# Fitting a minibinder to a bacterial hydrolase

How can a small protein cover exposed hydrophobic side chains while satisfying the charges and backbone groups between them? That is the problem posed by a patch of loops and helices on bacterial 2-hydroxy-6-oxononadienedioate/2-hydroxy-6-oxononatrienedioate hydrolase. All structures and binding outcomes here are computed predictions, not measurements.

Target: MSEVNFRSAFVEFEGTRIHYQEAGEGPALIMLQGSGPGASGWSNYSRNAPFFARSHRVIVPDLAGWGKSDMRPIGVSIPGWWANSILGLMDSLSISQADIIGNSLGGMIALKMALTAPDRVGRLVLMGPAGGFPTLGQWPTPAIRTLATAYEGDGITAEKVKSFISESLFDQSAITDELVKGRLEAAMDPRIIAQPPMRLESGQPFEELWRDPGLATLPHETLIIWGREDRVVPLDTGMIYLKRIPNAQLNTFPKCGHWAQWEWADRFNRVVSSFLSEVR

Starting binder, the first running best: SEFVFSREELRKFVNLYLERVRDSDDYEIVEEVYDDFLAELPDDEISEDAFIEFVRRVRRATGNEFFR

Backbone model:
């Protein structure tokens, strides 16, 4: 495995500082994180970004509200504001078009970018994207409830962080003290405690992206990846995006939860690399 | 903007959920709701509104409503 050094830098979007990590040369590839407690761009893609940096200019931002980025402004449209912040990052880096990988919230942001700025998006890779139709089962799932209420009551705790990680993974033996501690430390950032990015509040808008009629006209080649054991955003919602997006394909990973890119990193990297390199 | 499933696609959608609940009372409840829903359909195509109604019926029957 060759050594790849990522550099850390910041850009500014509408007064909000956005942190990102970057390495490699070639076609631009942006990797968008999910919304879990203590998440960051790097914690989501640490097993993938070095692999892709050997063939791509890889950009791994922290979404506003996580990692080293500033907090998201209150009262703005979501996911639209996040999508615009990534488009703004692309402008600052002189990237006219990028392939986009997005997990969960990051998948919803990627789709929003494709809907509002279709010429800025190349290929899409979506892992359990948010904004889909709720499952036939319980919604919110226990994991989404934990995510949305993580900072309520007693505030963020190791138990809440471990619970979300446990719900996000099929293989419980992969859950180490180091993983939990790292996520908890990130989640206890005083800026995030003061203004949590995800919460259940009356009046907080959640866009039903799956109903957007623009999905049916998206030209983008789209790979949807879903863990068969995903307990955060259940697999049955994957059929909805598969049906709505004309150029979508669905690949399901057995014995895999919500973090396919982390839990099955080598498989994920090979499947996605093959998809991104296809000749049109 | 019409969201259309075929009956075959709806069957696949339901089967993905049933894989997760095959050892619970929900399995039989969901199959009954599905059969009743299909019996009401005029043709092989399921509109967005019909699909949303189907999901609501399943959630009511299994007790998985989160608001209504």
């Amino acid at each position: 495995m060759s050594e790849v050094n990522f550099r850390s830098a910041f850009v500014e979007f509408e007064g909000t500082r956005i942190h990102y990590q970057e390495a490699g040369e070639g076609p631009a590839l942006i990797m968008l994180q999910g919304s879990g407690p203590g998440a960051s761009g790097w914690s989501n893609y640490s097993r993938n970004a070095p692999f892709f940096a050997r063939s791509h200019r890889v950009i791994v931002p922290d979404l506003a509200g996580w990692g080293k980025s500033d907090m998201r402004p209150i009262g703005v449209s979501i996911p639209g504001w996040w999508a615009n912040s990534i488009l703004g990052l692309m402008d600052s880096l002189s990237i006219s078009q990028a392939d986009i990988i997005g997990n969960s919230l990051g998948g919803m942001i990627a789709l929003k970018m494709a809907l509002t700025a279709p010429d800025r998006v190349g290929r899409l890779v979506l892992m359990g994207p948010a904004g889909g139709f709720p499952t036939l089962g319980q919604w919110p799932t226990p994991a989404i409830r934990t995510l949305a209420t993580a900072y309520e009551g007693d505030g963020i705790t190791a138990e809440k962080v471990k619970s979300f990680i446990s719900e996000s993974l099929f293989d419980q033996s992969a859950i180490t003290d180091e993983l939990v501690k790292g996520r908890l430390e990130a989640a206890m950032d005083p800026r995030i405690i003061a203004q949590p990015p995800m919460r259940l509040e009356s009046g907080q808008p959640f866009e039903e992206l799956w109903r957007d009629p623009g999905l049916a006209t998206l030209p983008h080649e789209t790979l949807i990846i879903w863990g068969r054991e995903d307990r955060v955003v259940p697999l049955d919602t994957g059929m909805i995006y598969l049906k709505r997006i004309p150029n979508a394909q669905l690949n399901t990973f057995p014995k895999c939860g919500h973090w396919a890119q982390w839990e099955w990193a080598d498989r994920f990297n090979r499947v996605v690399s093959s998809f991104l390199s296809e000749v049109r | 903007s019409e969201f259309v499933f075929s009956r075959e696609e709806l069957r696949k959608f339901v089967n993905l959920y049933l894989e997760r609940v095959r050892d619970s009372d929900d399995y039989e409840i969901v199959e009954e709701v599905y059969d009743d829903f299909l019996a009401e359909l005029p043709d092989d195509e399921i509109s967005e509104d019909a699909f949303i109604e189907f999901v609501r019926r399943v959630r009511r029957a299994t007790g998985n409503e989160f608001f209504r």

The binder has 68 residues, so every residue numbered above 100 is the target's.

## F5Y and R20Y

Problem: Which is predicted to bind more strongly, F5Y with R20Y or the running best?

Solution: The running best. In helix 1, Arg20 touches target Pro234 and pairs with Asp236; tyrosine offers no steady replacement, which may explain the drop. Strand position 5 still meets Lys243, while Phe66 loses Trp139.

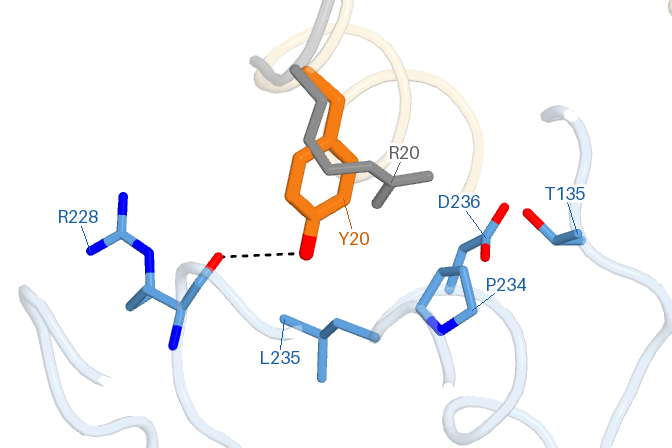
R20Y near target Pro234 and Asp236, with the old side chain gray, the new orange and target residues blue. The close-ups each come from a single predicted structure, whose polar contacts are dashed; the text counts only contacts that most of the models share.

## F13G and N64D

Problem: Is the predicted effect of F13G with N64D positive, negative or null?

Solution: Strongly negative, and the variant cannot be placed reliably. Glycine removes a helix 1 ring that covers target Leu136, Asp236, Met239 and Ile240, probably leaving a cavity. Adding charge at loop position 64, beside Gly137 and Gln138, may contribute.

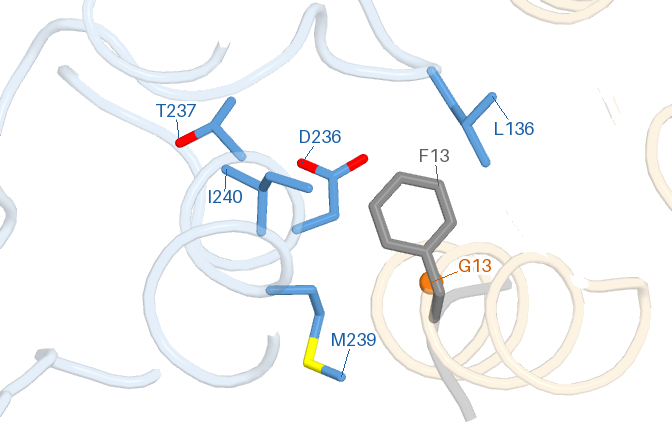
F13G among target Leu136, Met239 and Ile240.

## V58M and N64S

Problem: Does the V58M, N64S variant bind more tightly?

Solution: No, predicted binding is far weaker, with an uncertain pose. Methionine may crowd target Leu136, which Val58 meets from helix 3, or serine may lose Asn64's contacts.

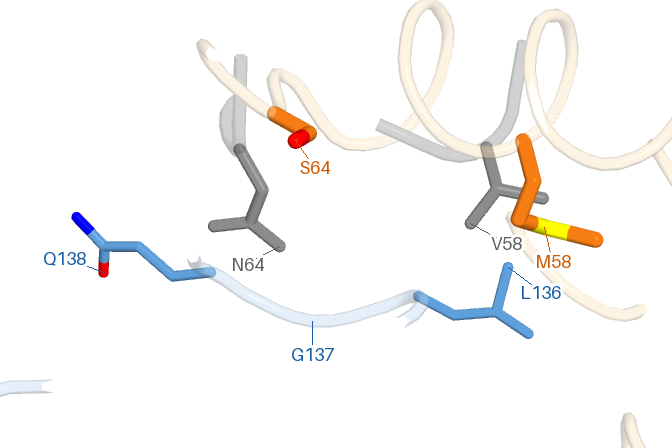
V58M and N64S beside target Leu136, Gly137 and Gln138.

## Y17M and F51V

Problem: What do Y17M and F51V do to affinity?

Solution: They sharply reduce predicted affinity, leaving no dependable pose. Tyr17 in helix 1 lies against target Leu136, Gly137 and Asp236, and Phe51 in helix 3 against Ile240. Removing both rings plausibly underfills the interface.

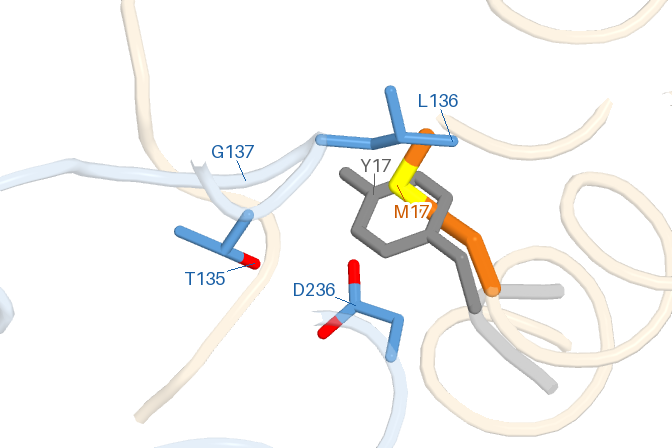
Y17M near target Leu136, Gly137 and Asp236.

## R20Q and F67Y

Problem: Do R20Q and F67Y improve complementarity?

Solution: Yes, modelled binding improves, and both carry forward. Gln20 gives up the Asp236 salt bridge and only grazes target Arg228, Asp230, Pro234 and Leu235, while Lys12 gains Met239. Loop position 67 makes no lasting contact either way. A neutral amide may sit more comfortably near positive Arg228, but the contacts do not settle the cause.

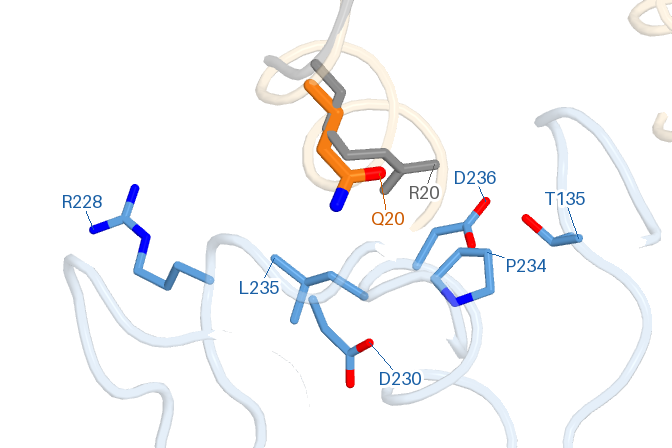
R20Q near target Arg228, Asp230 and Asp236.

## E19R and F54I

Problem: Would swapping in E19R and F54I be an upgrade?

Solution: No, a large predicted downgrade. Glu19 in helix 1 pairs with target Arg228, so arginine probably turns attraction into repulsion. In helix 3, Ile54 scarcely reaches Leu136, which Phe54 covers. Contacts with Met239, Ile240 and Lys243 are also lost elsewhere.

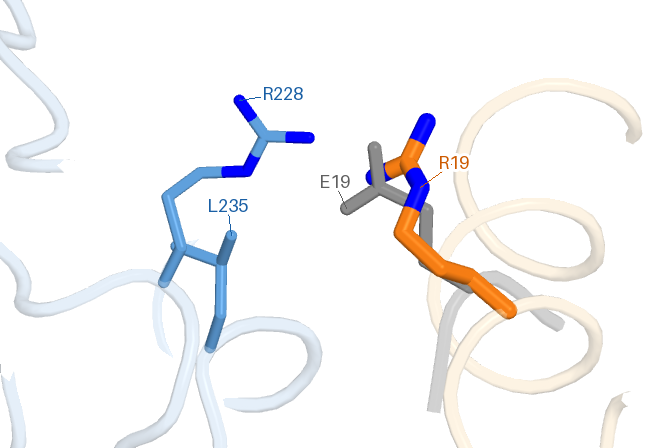
E19R beside target Arg228 and Leu235.

## F3W and V58T

Problem: How does F3W with V58T rank against the running best?

Solution: They look equivalent in the prediction, so neither change is kept. Loop residue Trp3 retains target Trp210, Lys243 and Arg244, and threonine, shaped much like valine, retains Leu136.

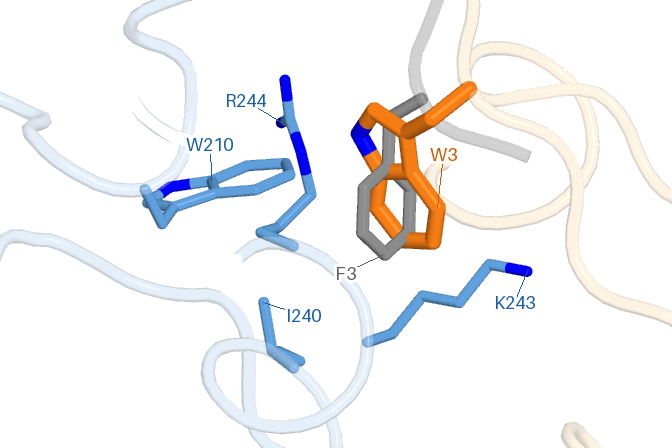
F3W among target Trp210, Lys243 and Arg244.

## E48Q and F54T

Problem: Is the effect of E48Q with F54T positive, negative or null?

Solution: Negative, as modelled. Glu48 in helix 3 rests on target Trp210 and pairs with Arg211; glutamine only brushes them. Small, polar Thr54 hardly reaches Leu136. Either loss could matter.

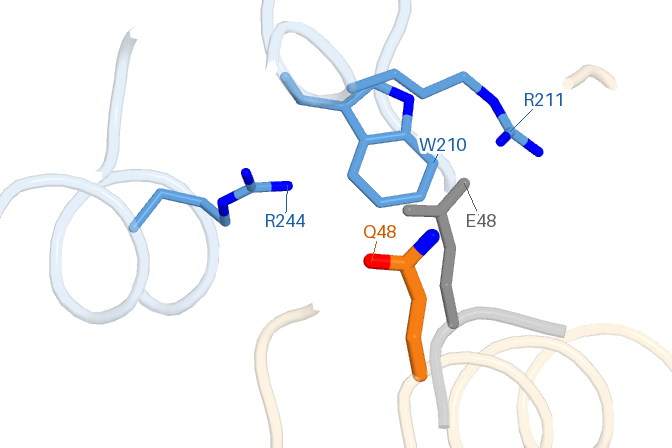
E48Q near target Trp210, Arg211 and Arg244.

## E48W and R59L

Problem: Does the E48W, R59L variant bind more tightly?

Solution: No, predicted binding is essentially unchanged, and the running best stays. Trp48 keeps target Trp210, and Leu59 in helix 3 keeps Leu136. The Arg211 salt bridge, Arg59's hydrogen bond to the Thr135 backbone and Phe3's contact with Trp210 disappear, so hydrophobic packing may compensate.

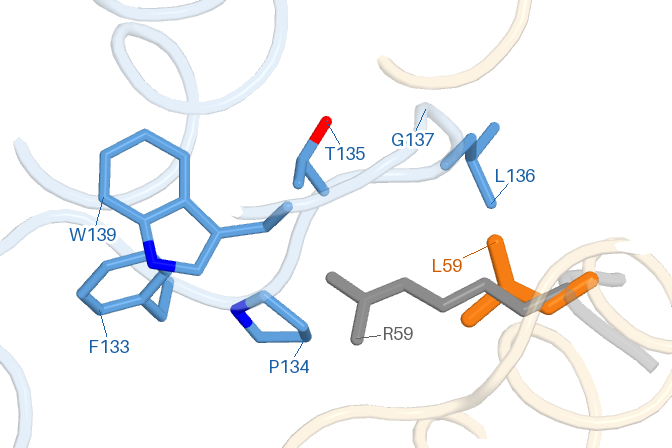
R59L beside target Thr135 and Leu136.

## L16A and Y17H

Problem: What do L16A and Y17H do to affinity?

Solution: They raise predicted affinity, and both join the running best. In helix 1, Ala16 still meets target Leu235, Asp236 and Met239, while His17 keeps Leu136 and Asp236 but releases Gly137. Phe3 loses Lys243, and Gln20 gains a hydrogen bond to the Leu235 backbone. Smaller side chains may let the helix settle closer.

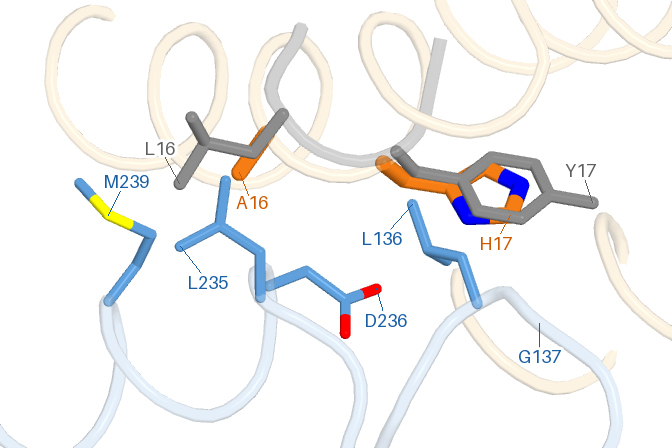
L16A and Y17H near target Leu136, Leu235, Asp236 and Met239.

## E2P and F13I

Problem: Do E2P and F13I improve complementarity?

Solution: No, computed binding is about the same, and neither is kept. Loop position 2 stays disengaged. Ile13 retains only target Met239 of its former partners but gains Phe133, as do Phe5 and Phe51. This repacking may offset the losses.

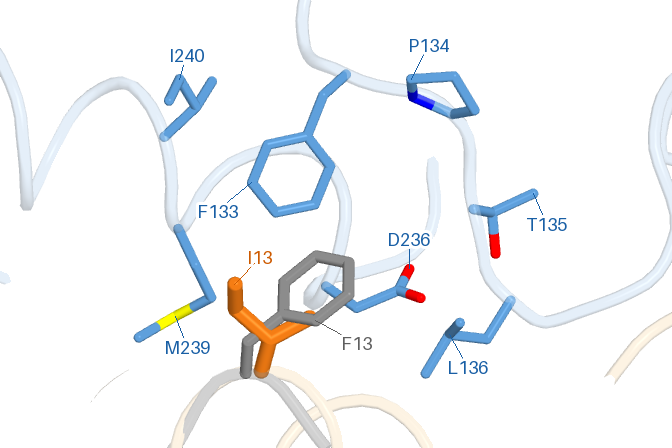
F13I near target Phe133, Leu136 and Met239.

## V21I and F51Y

Problem: Would V21I with F51Y be an upgrade?

Solution: No, a steep predicted downgrade. Phe51 lies against target Pro234's distant neighbour in sequence, Pro134, and against Ile240; tyrosine instead meets Phe133 and hydrogen-bonds to the Pro134 backbone. Its hydroxyl may pull the ring from a better seat. Position 21 has no steady target contact, though it could affect helix 1.

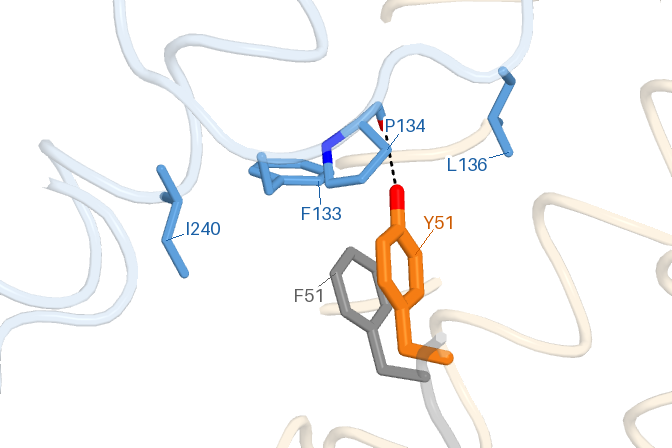
F51Y among target Phe133, Pro134 and Ile240.

## K12L and E48D

Problem: Which is predicted to bind more strongly, K12L with E48D or the running best?

Solution: The running best. Shorter Asp48 switches its salt bridge from target Arg211 to Arg244 and loses Trp210 packing, plausibly the main cost. Position 12 in helix 1 only grazes Met239 either way.

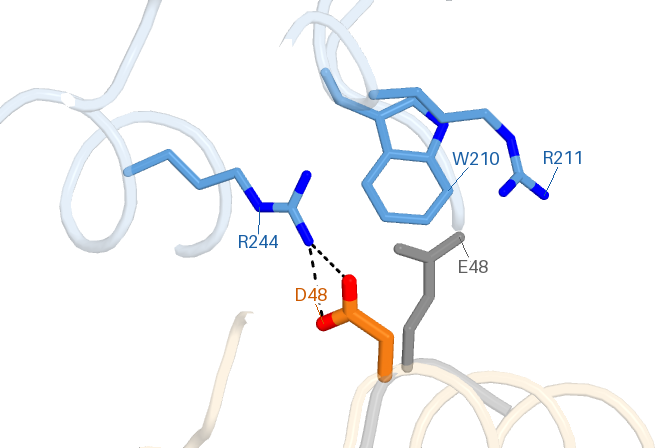
E48D near target Trp210, Arg211 and Arg244.

## A16Y and H17R

Problem: Is the effect of A16Y with H17R positive, negative or null?

Solution: Strongly negative in the prediction. Both positions lose target Asp236, Phe13 loses Ile240, and Gln20 loses hydrogen bonds to the Arg228 and Asp230 backbones. The added bulk may displace helix 1.

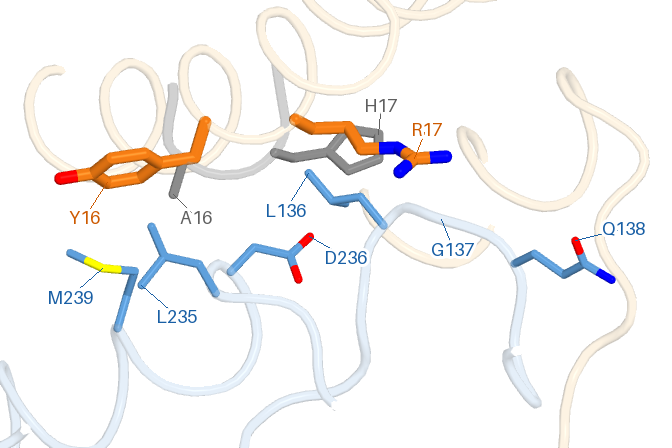
A16Y and H17R near target Leu136, Leu235 and Asp236.

## K12Y and F54R

Problem: Does the K12Y, F54R variant bind more tightly?

Solution: No, modelled binding is far weaker, without a trustworthy pose. Arginine puts charge where Phe54 covers target Leu136, probably a poor match. Tyrosine near Met239 may also contribute.

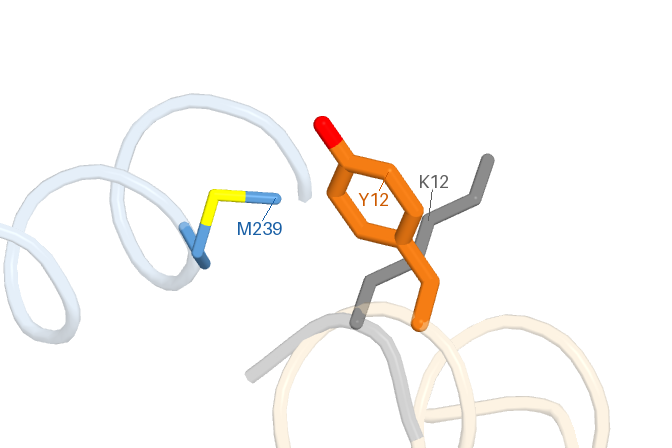
K12Y near target Met239, with the variant laid onto the earlier design's pose.

## What this target wants

The overall best carries L16A, Y17H, R20Q and F67Y, and is predicted to bind far better than the start.

Final binder: SEFVFSREELRKFVNAHLEQVRDSDDYEIVEEVYDDFLAELPDDEISEDAFIEFVRRVRRATGNEFYR

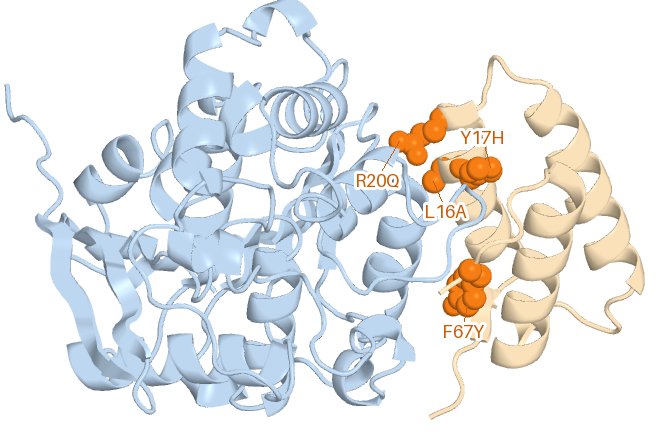
The final complex, with the target pale blue, the binder pale orange and changed side chains as orange spheres.

The predictions favor hydrophobic cover for target Pro134, Leu136, Met239 and Ile240, supplied by binder Phe13, Phe51, Phe54, Val55 and Val58. Along helix 1, they favor compact Ala16 and His17, acidic Glu19 facing Arg228, and neutral Gln20 bonding to the target backbone. Position 48 appears to need enough reach to rest on Trp210, which aromatic Phe3 also meets. Val4 and Glu9 engage Lys243 but remain untested.

Changes come in pairs, so individual blame is an inference. With that caution, the predictions favor avoiding glycine at 13, combined bulk at 16 and 17, positive charge at 19, tyrosine at 20, valine or tyrosine at 51, and smaller or charged residues at 54.